A phenylalanine on a strand of the target, a cupin domain-containing protein from Bacteroidota, lies among the heavy-chain loops of the starting antibody Fv. A proline and a histidine extend this patch, and charged residues border it. Every structure and binding outcome described here is computed, not measured.

Target sequence: MNVFHQLESTPEKEIFGGWFGRMIHGENMTISYFRAKAGSILPRHSHPHEQISTVLEGELELTIGEETRICRLGDVAVIPSNVEHQARALTDVRVMDVFAPVREDYR

Starting design: VH: EVQLQQSGPELVKPGASVKISCKTSGYIFTKYIMYWVKQSLGKSLEWIGGNLIALGATTYKQFFKGKATLTVDKSSSTAYMELRSLTSEDSAVYYCARSGYRELIVLEFWGQGTSVTVSS VL: DIVMTQSQKFMSTSVGDRVSVTCKSSQNVQNYLAWYQQKPGQSPKALIYSASTRFSGVPDHFTGSGSGTDFTLTISNVQSADLAEYFCQQAYDAPLTFGGGTKLEIK

Computed backbone of the complex, before any changes:
């Protein structure tokens, strides 16, 4: 298992139309670096993985359960397991997500 | 050519379950959301929920939690909806519908529909 | 839930006419509105997204307009093939919701 990675050398995958990610997997966790253009919506959904999201660039409208915030650089959100959430890119965005357990479906 | 081919009509008794299939072709199954929609006679279209296939995630309208279970089989590019504990209120035509490419919340391509009739 | 209202349930028109189908949302949905056509005995077909953008292959005599809470689908030079029911759908927030439909009859 390689323990050192260079993000720019990691293959970018289009996960959904308009949402592009680079993924690094450990044994128990996945880190994903997502980008999307302004106007992109990742619709309301849930998954068993706990997720921590932080905005690296731009403005992301994030809804978790019934609470909505516009997240910018330095804003961090914790999304508990199986809690519904939605993301709307208000500008072009870059977002880092941390998942536990590992996102096997991203491999 | 994008195609969504649904399983055939179902005539069932109250209390039973049905599982509707939606076999897809002509596109990359995992890059889109598969939605399900109910259309009862004399009523409008009602969104049930969907599979965000690439995320291994689902979404449900609250009313349909516990009524519907939405699954996919990536190897056969097929989506499924199971409806349980059927009553006459569940009699309807059910559609699968694929999202747009970037328009993930719009229903671009629709299956032909599956009629479910719950007879007393 | 966002309620979508199509106040006209039935409309009757003639080939060559211009007809407008209206749709109102219970709250601001910006331009996140889609229109669908359902011909008798058929499944719905997507016409318009983002309030005014036609899907590929949709004839240009279908025009979408409006924003916020008030939306219109205009069918110019109505054809006999336009005999259908028309539904709006807000694409702003889950659960996704549809208008009650407007049945267009051609004399």
């Amino acid at each position: 298992m390689n323990v050192f990675h260079q993000l720019e050398s990691t293959p970018e995958k289009e996960i959904f139309g308009g949402w592009f990610g680079r993924m690094i997997h450990g044994e128990n966790m996945t880190i994903s670096y997502f980008r999307a253009k302004a106007g992109s919506i990742l619709p309301r959904h849930s998954h068993p993985h706990e997720q921590i999201s932080t905005v690296l660039e731009g403005e992301l409208e994030l809804t978790i359960g019934e609470e909505t915030r516009i997240c910018r650089l330095g804003d961090v959100a914790v999304i508990p397991s199986n809690v519904e959430h939605q993301a709307r890119a208000l500008t072009d965005v870059r977002v880092m997500d941390v998942f536990a357990p590992v996102r096997e479906d991203y491999r | 050519e994008v195609q969504l081919q649904q399983s055939g009509p179902e005539l069932v008794k109250p209390g039973a379950s049905v599982k509707i299939s939606c076999k897809t072709s002509g596109y990359i199954f995992t890059k889109y959301i598969m939605y399900w929609v109910k259309q009862s006679l004399g009523k409008s279209l009602e969104w049930i929920g969907g599979n965000l296939i690439a995320l291994g995630a689902t979404t449900y309208k609250q009313f349909f939690k516990g009524k519907a279970t939405l699954t996919v089989d990536k190897s056969s590019s097929t989506a499924y909806m199971e409806l349980r504990s059927l009553t006459s209120e569940d009699s309807a035509v059910y559609y699968c519908a694929r999202s747009g490419y970037r328009e993930l919340i719009v229903l671009e391509f629709w299956g032909q529909g599956t009629s479910v009739t719950v007879s007393s | 839930d966002i309620v979508m209202t199509q106040s006209q349930k039935f409309m009757s028109t003639s080939v060559g006419d211009r007809v407008s189908v209206t749709c109102k949302s219970s709250q601001n949905v910006q331009n996140y509105l889609a229109w669908y056509q359902q011909k008798p005995g058929q499944s719905p077909k997507a016409l318009i997204y983002s309030a005014s953008t036609r899907f590929s292959g949709v004839p240009d005599h279908f025009t979408g307009s409006g924003s916020g809470t008030d939306f219109t689908l205009t069918i110019s030079n109505v054809q006999s093939a336009d005999l259908a029911e028309y539904f709006c759908q807000q694409a702003y927030d889950a659960p996704l919701t549809f208008g009650g439909g407007t049945k267009l009859e051609i004399k």

Numbering is sequential along each chain, and binder residues are marked heavy or light. Initially, heavy I33, L52, A54, L55 and L104 surround that phenylalanine, target F16. Each step makes substitutions in the incumbent, the best design so far, and is compared with it.

## Step 1

What do heavy Y32A and I33V in CDR-H1 do together with heavy T58I in CDR-H2?

Result: The variant comes out far behind in the prediction. In the incumbent, heavy Y32 grazes target F16, heavy I33 rests on target F16 and P43, and heavy T58 shares a backbone hydrogen bond with target S46. The variant cannot be placed reliably, so its contacts and the responsible substitution are unknown.

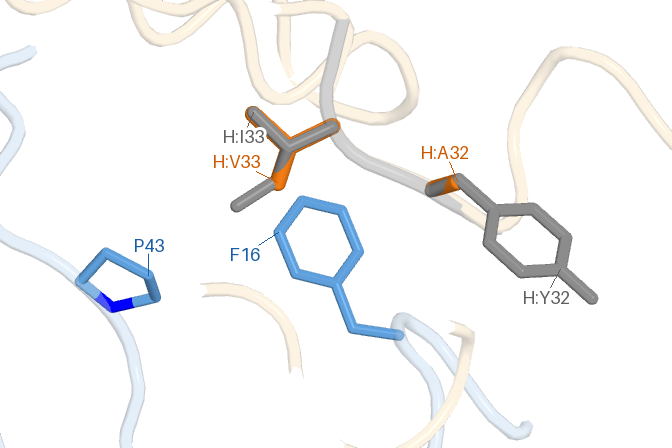
Heavy I33V and Y32A are overlaid on the earlier pose near target F16 and P43, with old side chains gray, new ones orange and target residues blue. Each close-up shows one of several predicted models, with close polar atoms joined by dashes; some don't hold up in repeat predictions, and the text doesn't count them.

## Step 2

How do heavy Y35F in CDR-H1 and light D93E in CDR-L3 fare?

Result: The pair scores below the incumbent. Without its hydroxyl, heavy 35 loses a faint contact with target P43, while the longer acid at light 93 still only brushes target Q86. These marginal contacts do not explain the decline.

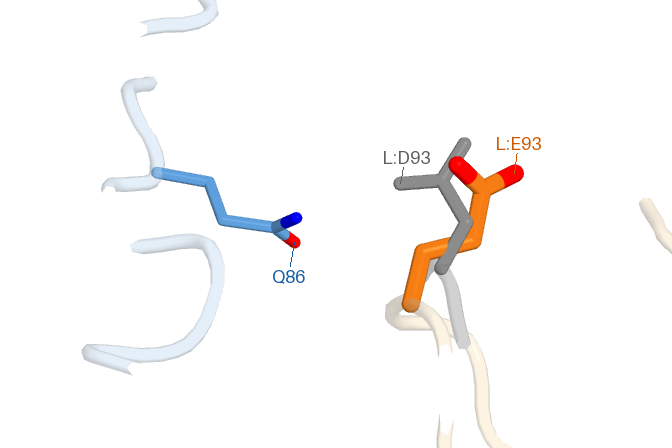
Light D93E is shown beside target Q86.

## Step 3

What follows from heavy L55F and G56H in CDR-H2, plus heavy Y101M in CDR-H3?

Result: The modelled interface deteriorates. Heavy F55 adds target I15 to the leucine's contacts, and heavy H56 leans on target D105. However, heavy M101 trades the tyrosine's hydrogen bond to target E14 for a backbone bond with target G17, and heavy K31 loses its salt bridge to that glutamate. Losing these polar contacts may outweigh the added packing.

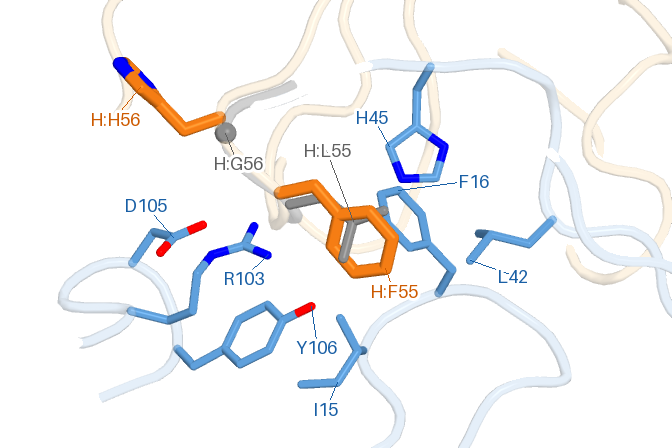
Heavy L55F and G56H appear among target I15, F16, H45, D105 and Y106.

## Step 4

What happens with heavy G56N in CDR-H2 and heavy I105L in CDR-H3?

Result: The pair comes out ahead in the prediction, and both are carried forward. Where glycine hardly reaches target D105, heavy N56 packs against it and forms a hydrogen bond, a natural role for an amide beside an acid. Heavy L105 keeps the contacts with target I41 and P43. Elsewhere, heavy R102 settles against target G17 and G18, and heavy K31 loses its salt bridge. The new hydrogen bond plausibly helps, but neither substitution is tested alone.

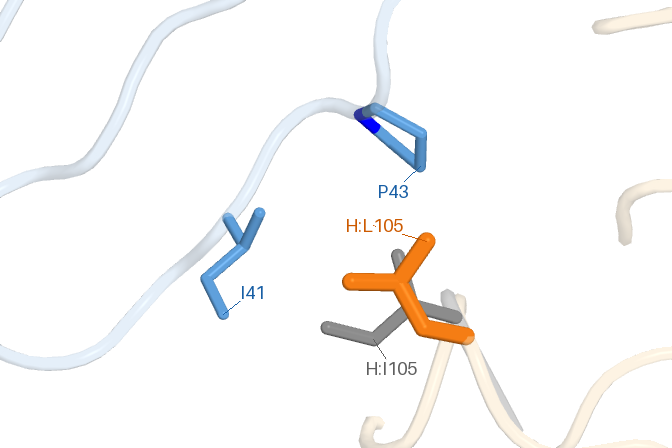
Heavy I105L is shown with target I41 and P43.

## Step 5

How does the design respond to heavy L52K in CDR-H2?

Result: The substitution is predicted to destabilize the complex greatly. Heavy L52 lies against target F16 and H45, whereas the lysine variant has no dependable pose. The cost of burying a charge among those rings is a likely cause.

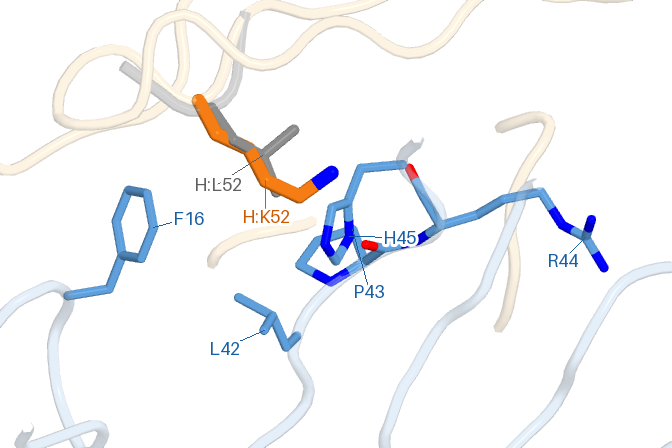
Heavy L52K is overlaid on the earlier pose beside target F16, L42, P43 and H45.

## Step 6

What comes of heavy A57P in CDR-H2 with heavy R102L in CDR-H3?

Result: The variant scores far below the incumbent. Heavy 57 loosens its contact with target H45, as does heavy 102 with target G17 and G18. Despite gains elsewhere, heavy I33 and A54 also leave target F16. Proline may distort its loop, or leucine may poorly replace the long, charged arginine.

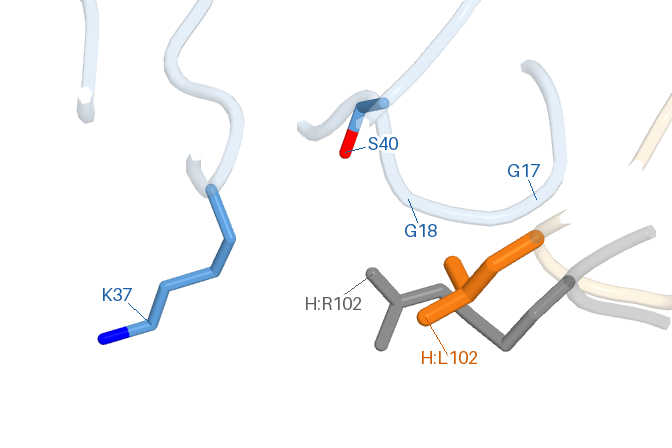
Heavy R102L is drawn near target G17, G18, K37 and S40.

## Step 7

What is the effect of light D93N in CDR-L3?

Result: The modelled interface improves, giving a new incumbent. Light D93 has by now formed a hydrogen bond with target Q86 and a salt bridge with target R88; asparagine hydrogen-bonds to both. A neutral amide may satisfy these partners while shedding water more cheaply than an acid. Elsewhere, heavy L52 gains target P43 and light Y32 leaves target I41.

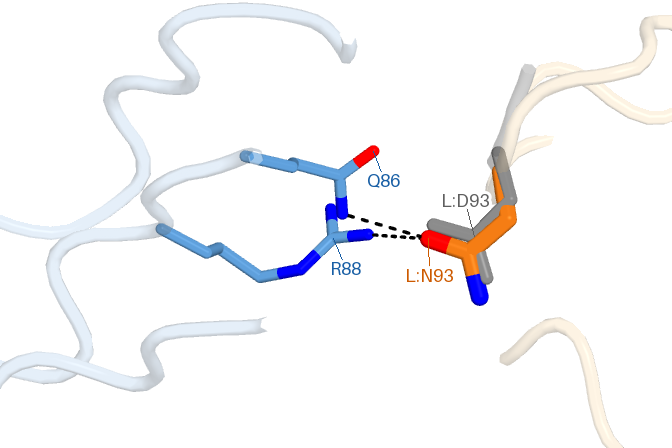
Light D93N appears with target Q86 and R88.

## Step 8

Where do heavy N56I and L105V leave the design?

Result: It comes out behind in the prediction. Heavy I56 still touches target D105 but cannot supply the amide's hydrogen bond, while heavy V105 retains target I41 and P43. The missing bond is a reasonable suspect, although other contacts shift too, including the loss of heavy R102's bond to target S40.

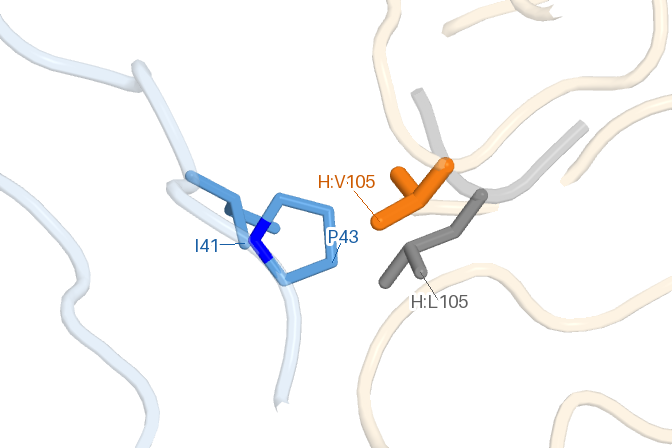
Heavy L105V is shown against target I41 and P43.

## Step 9

What does heavy L55I do on its own?

Result: It scores about level with the incumbent and is not kept. Isoleucine, branching nearer the backbone, preserves packing with target H45 and Y106 and stays on target F16, but gives up target I15 and L42. Its backbone bond to target R103 survives, while heavy N56 loses its bond to target D105, suggesting that this bond is not essential.

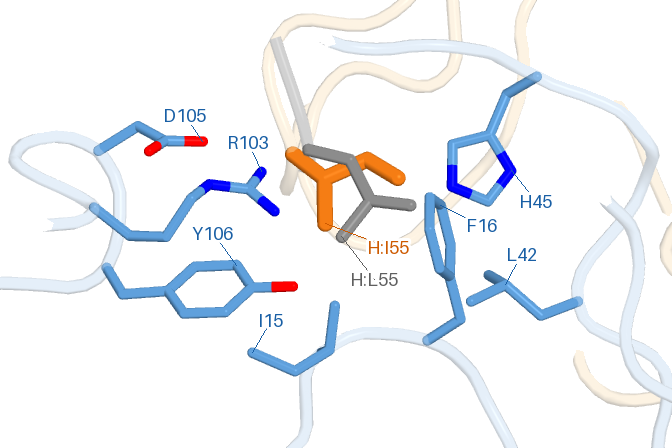
Heavy L55I is drawn among target I15, F16, L42, H45, R103 and Y106.

## Step 10

How does heavy L105F in CDR-H3 compare?

Result: The modelled interface deteriorates sharply. Phenylalanine keeps the leucine's contacts with target I41 and P43 and reaches target Q86, but heavy R102 loses target G18 and its hydrogen bond to target S40. The larger ring may push the loop out of position.

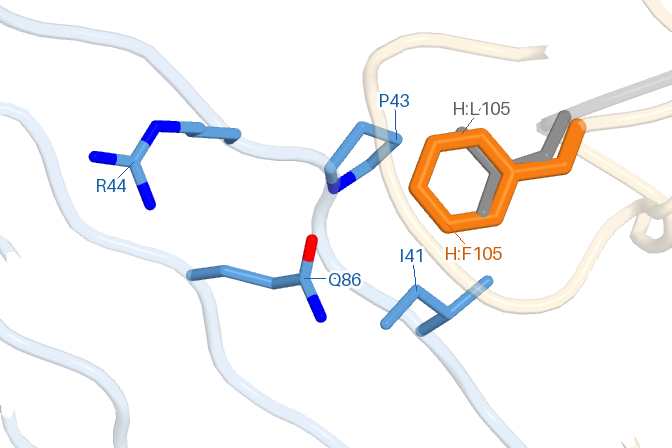
Heavy L105F appears beside target I41, P43, R44 and Q86.

## Step 11

What happens when heavy L55I and A57G in CDR-H2 join heavy L104P in CDR-H3?

Result: The combination is predicted to stabilize the complex, and all three enter the incumbent. Heavy I55 keeps target L42, H45 and Y106 while releasing target I15 and F16, and heavy G57 only skims target H45, where alanine packs. Heavy P104 adds target I41 to the leucine's contacts with target F16 and P43. Heavy T59 and the backbone of heavy Y60 gain hydrogen bonds to target E84, as heavy L52 and A54 leave target F16. Since heavy L55I alone is neutral, a flexible glycine or a rigid proline may help reseat the loops, but the credit stays with the set.

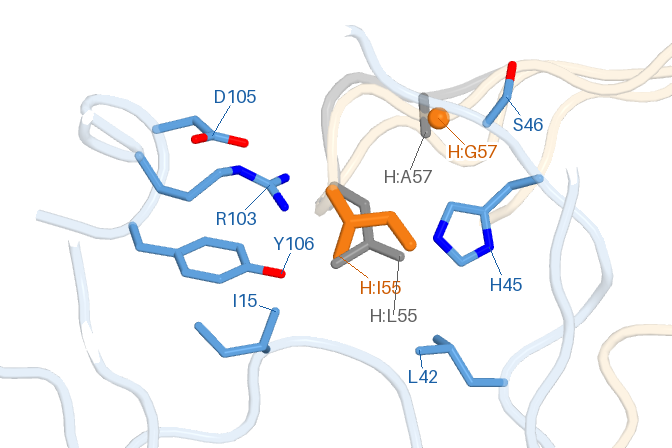
Heavy L55I and A57G are shown with target L42, H45, S46, R103 and Y106.

## Step 12

What difference does heavy L52M make?

Result: The variant scores below the incumbent. Methionine adds target F16 and L42 to the leucine's contacts with target P43 and H45, but heavy I55 loses target L42 and heavy Y101 loses target G17. The longer, more flexible side chain may compete with its neighbour for space.

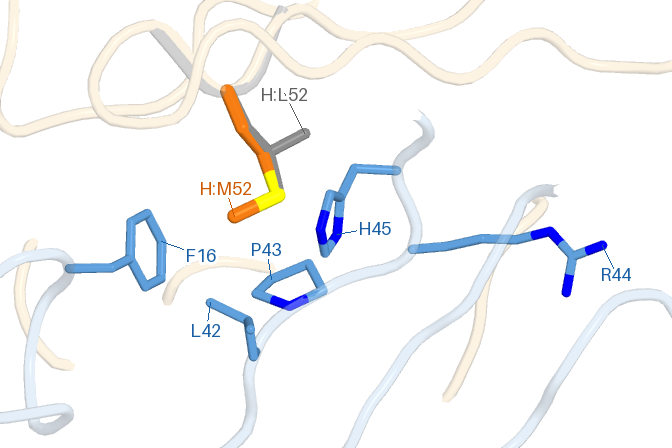
Heavy L52M is drawn with target F16, L42, P43 and H45.

## Step 13

How do heavy I55L and T58I fare together?

Result: They come out far behind in the prediction. Heavy L55 regains target I15, but heavy I58 loses the threonine's hydrogen bonds with target S46, and heavy Y60 loses its bond to target E84. Leucine and isoleucine at heavy 55 score alike in step 9, so suspicion falls on heavy T58I disturbing the backbone pairing.

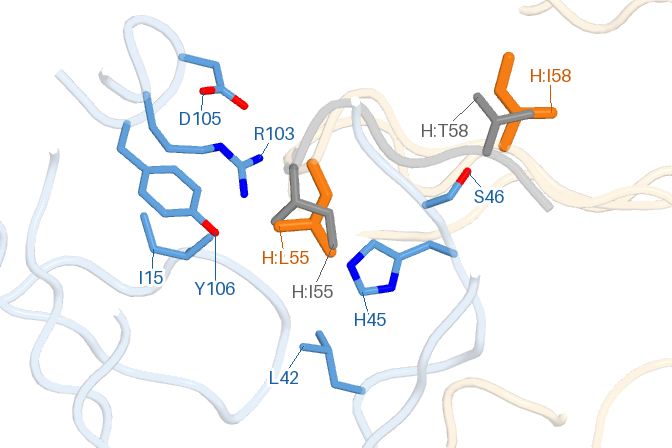
Heavy I55L and T58I appear near target I15, L42, H45, S46 and Y106.

## Step 14

What do heavy L52H, T58Y and R102H bring?

Result: They are predicted to destabilize the complex severely. Heavy H52 adds contact with target F16, and heavy Y58 keeps the backbone bonds to target S46 while bonding to target N82. Heavy H102, however, loses the arginine's current salt bridge with target E14 and finds no lasting partner. That loss, or a polar ring in place of heavy L52, could be responsible.

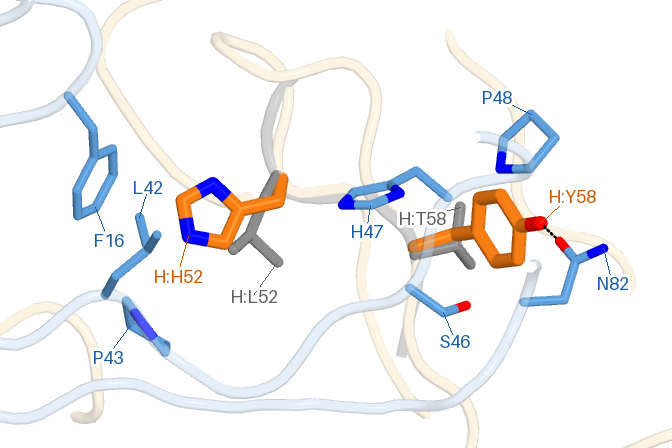
Heavy T58Y and L52H are shown with target F16, P43, S46 and N82.

## Step 15

What follows from heavy R102G and L105F with light Y92S in CDR-L3?

Result: The design scores far below the incumbent. Heavy G102 gives up the salt bridge to target E14, and light S92 loses the tyrosine's packing and backbone bond with target R88. Heavy F105 touches target I41 as well as P43, but already fares poorly alone in step 10. All three may contribute.

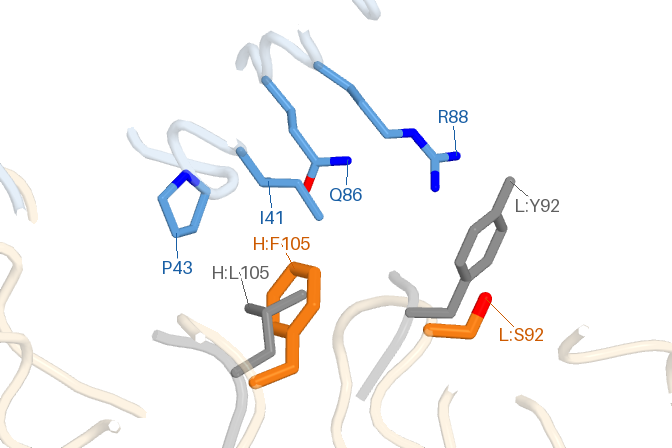
Heavy L105F and light Y92S are drawn beside target I41, P43, Q86 and R88.

## Step 16

How does the design respond to heavy G57L and light Y92W?

Result: It falls far behind in the prediction. In the incumbent, heavy G57 skims target H45 and S46, and light Y92 lies against target R88. Either enlargement could cause crowding, but no trustworthy pose is available to check this.

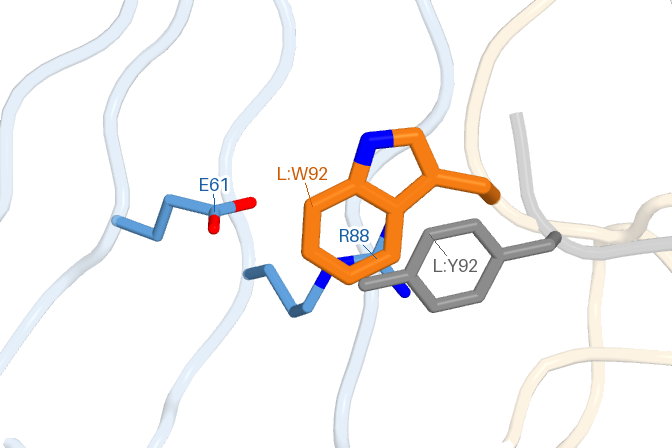
Light Y92W is shown with target E61 and R88.

## Step 17

What is the effect of heavy I33N in CDR-H1?

Result: The prediction is essentially unchanged, and the incumbent stays. Asparagine keeps the contact with target F16 but loses target P43. Heavy L52 and I55 return to target F16, which may compensate.

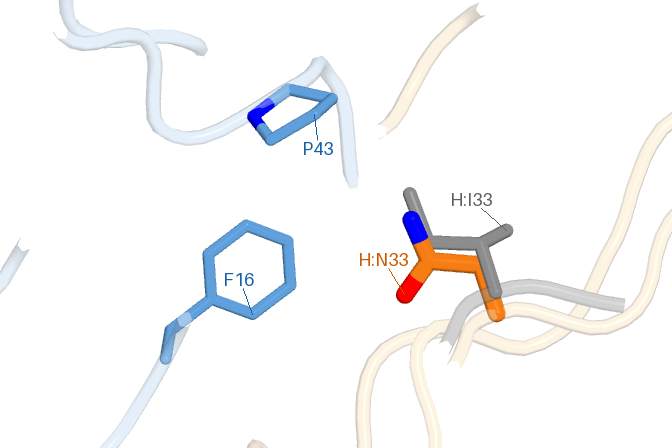
Heavy I33N appears beside target F16 and P43.

## Which design leads overall?

The design from step 11 scores far above the start and has a confidently predicted interface. It carries heavy L55I, G56N, A57G, L104P and I105L, with light D93N.

Final design: VH: EVQLQQSGPELVKPGASVKISCKTSGYIFTKYIMYWVKQSLGKSLEWIGGNLIAINGTTYKQFFKGKATLTVDKSSSTAYMELRSLTSEDSAVYYCARSGYREPLVLEFWGQGTSVTVSS VL: DIVMTQSQKFMSTSVGDRVSVTCKSSQNVQNYLAWYQQKPGQSPKALIYSASTRFSGVPDHFTGSGSGTDFTLTISNVQSADLAEYFCQQAYNAPLTFGGGTKLEIK

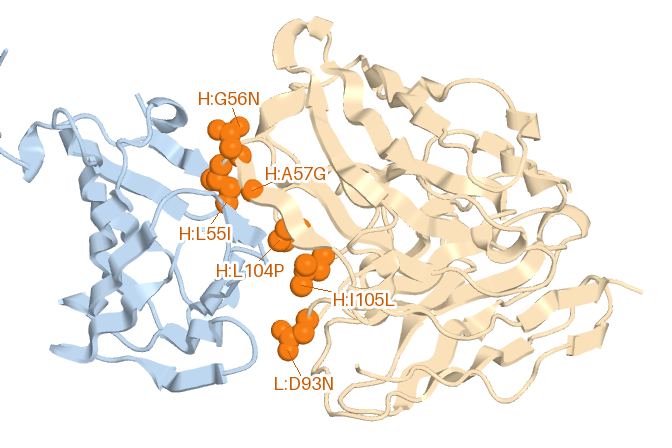
The whole final complex shows the target in pale blue and the binder in pale orange, with side chains that differ from the start as orange spheres.

## What does this target want from a binder?

The predictions favor moderately sized nonpolar side chains over target F16, I41, L42, P43 and H45: leucine at heavy 52 and 105, isoleucine or leucine at heavy 55, and proline at heavy 104 in combination with glycine at heavy 57. Heavy 33 accepts either isoleucine or asparagine.

Around that patch, they favor polar partners. Heavy Y101 and R102 engage target E14, heavy N56 meets target D105, and heavy T58, T59 and Y60 hydrogen-bond along target S46 and E84, largely through backbone. Light Y92 lies on target R88, while the neutral amide of light N93 links target Q86 and R88.

The clearest things to avoid, each tested alone, are lysine or methionine at heavy 52 and phenylalanine at heavy 105. Replacing heavy T58, heavy R102 or light Y92, or going larger than alanine at heavy 57, also scores poorly, though these are tested only in combinations. A side chain that touches more of the target can still lower predicted binding, apparently by displacing its neighbours.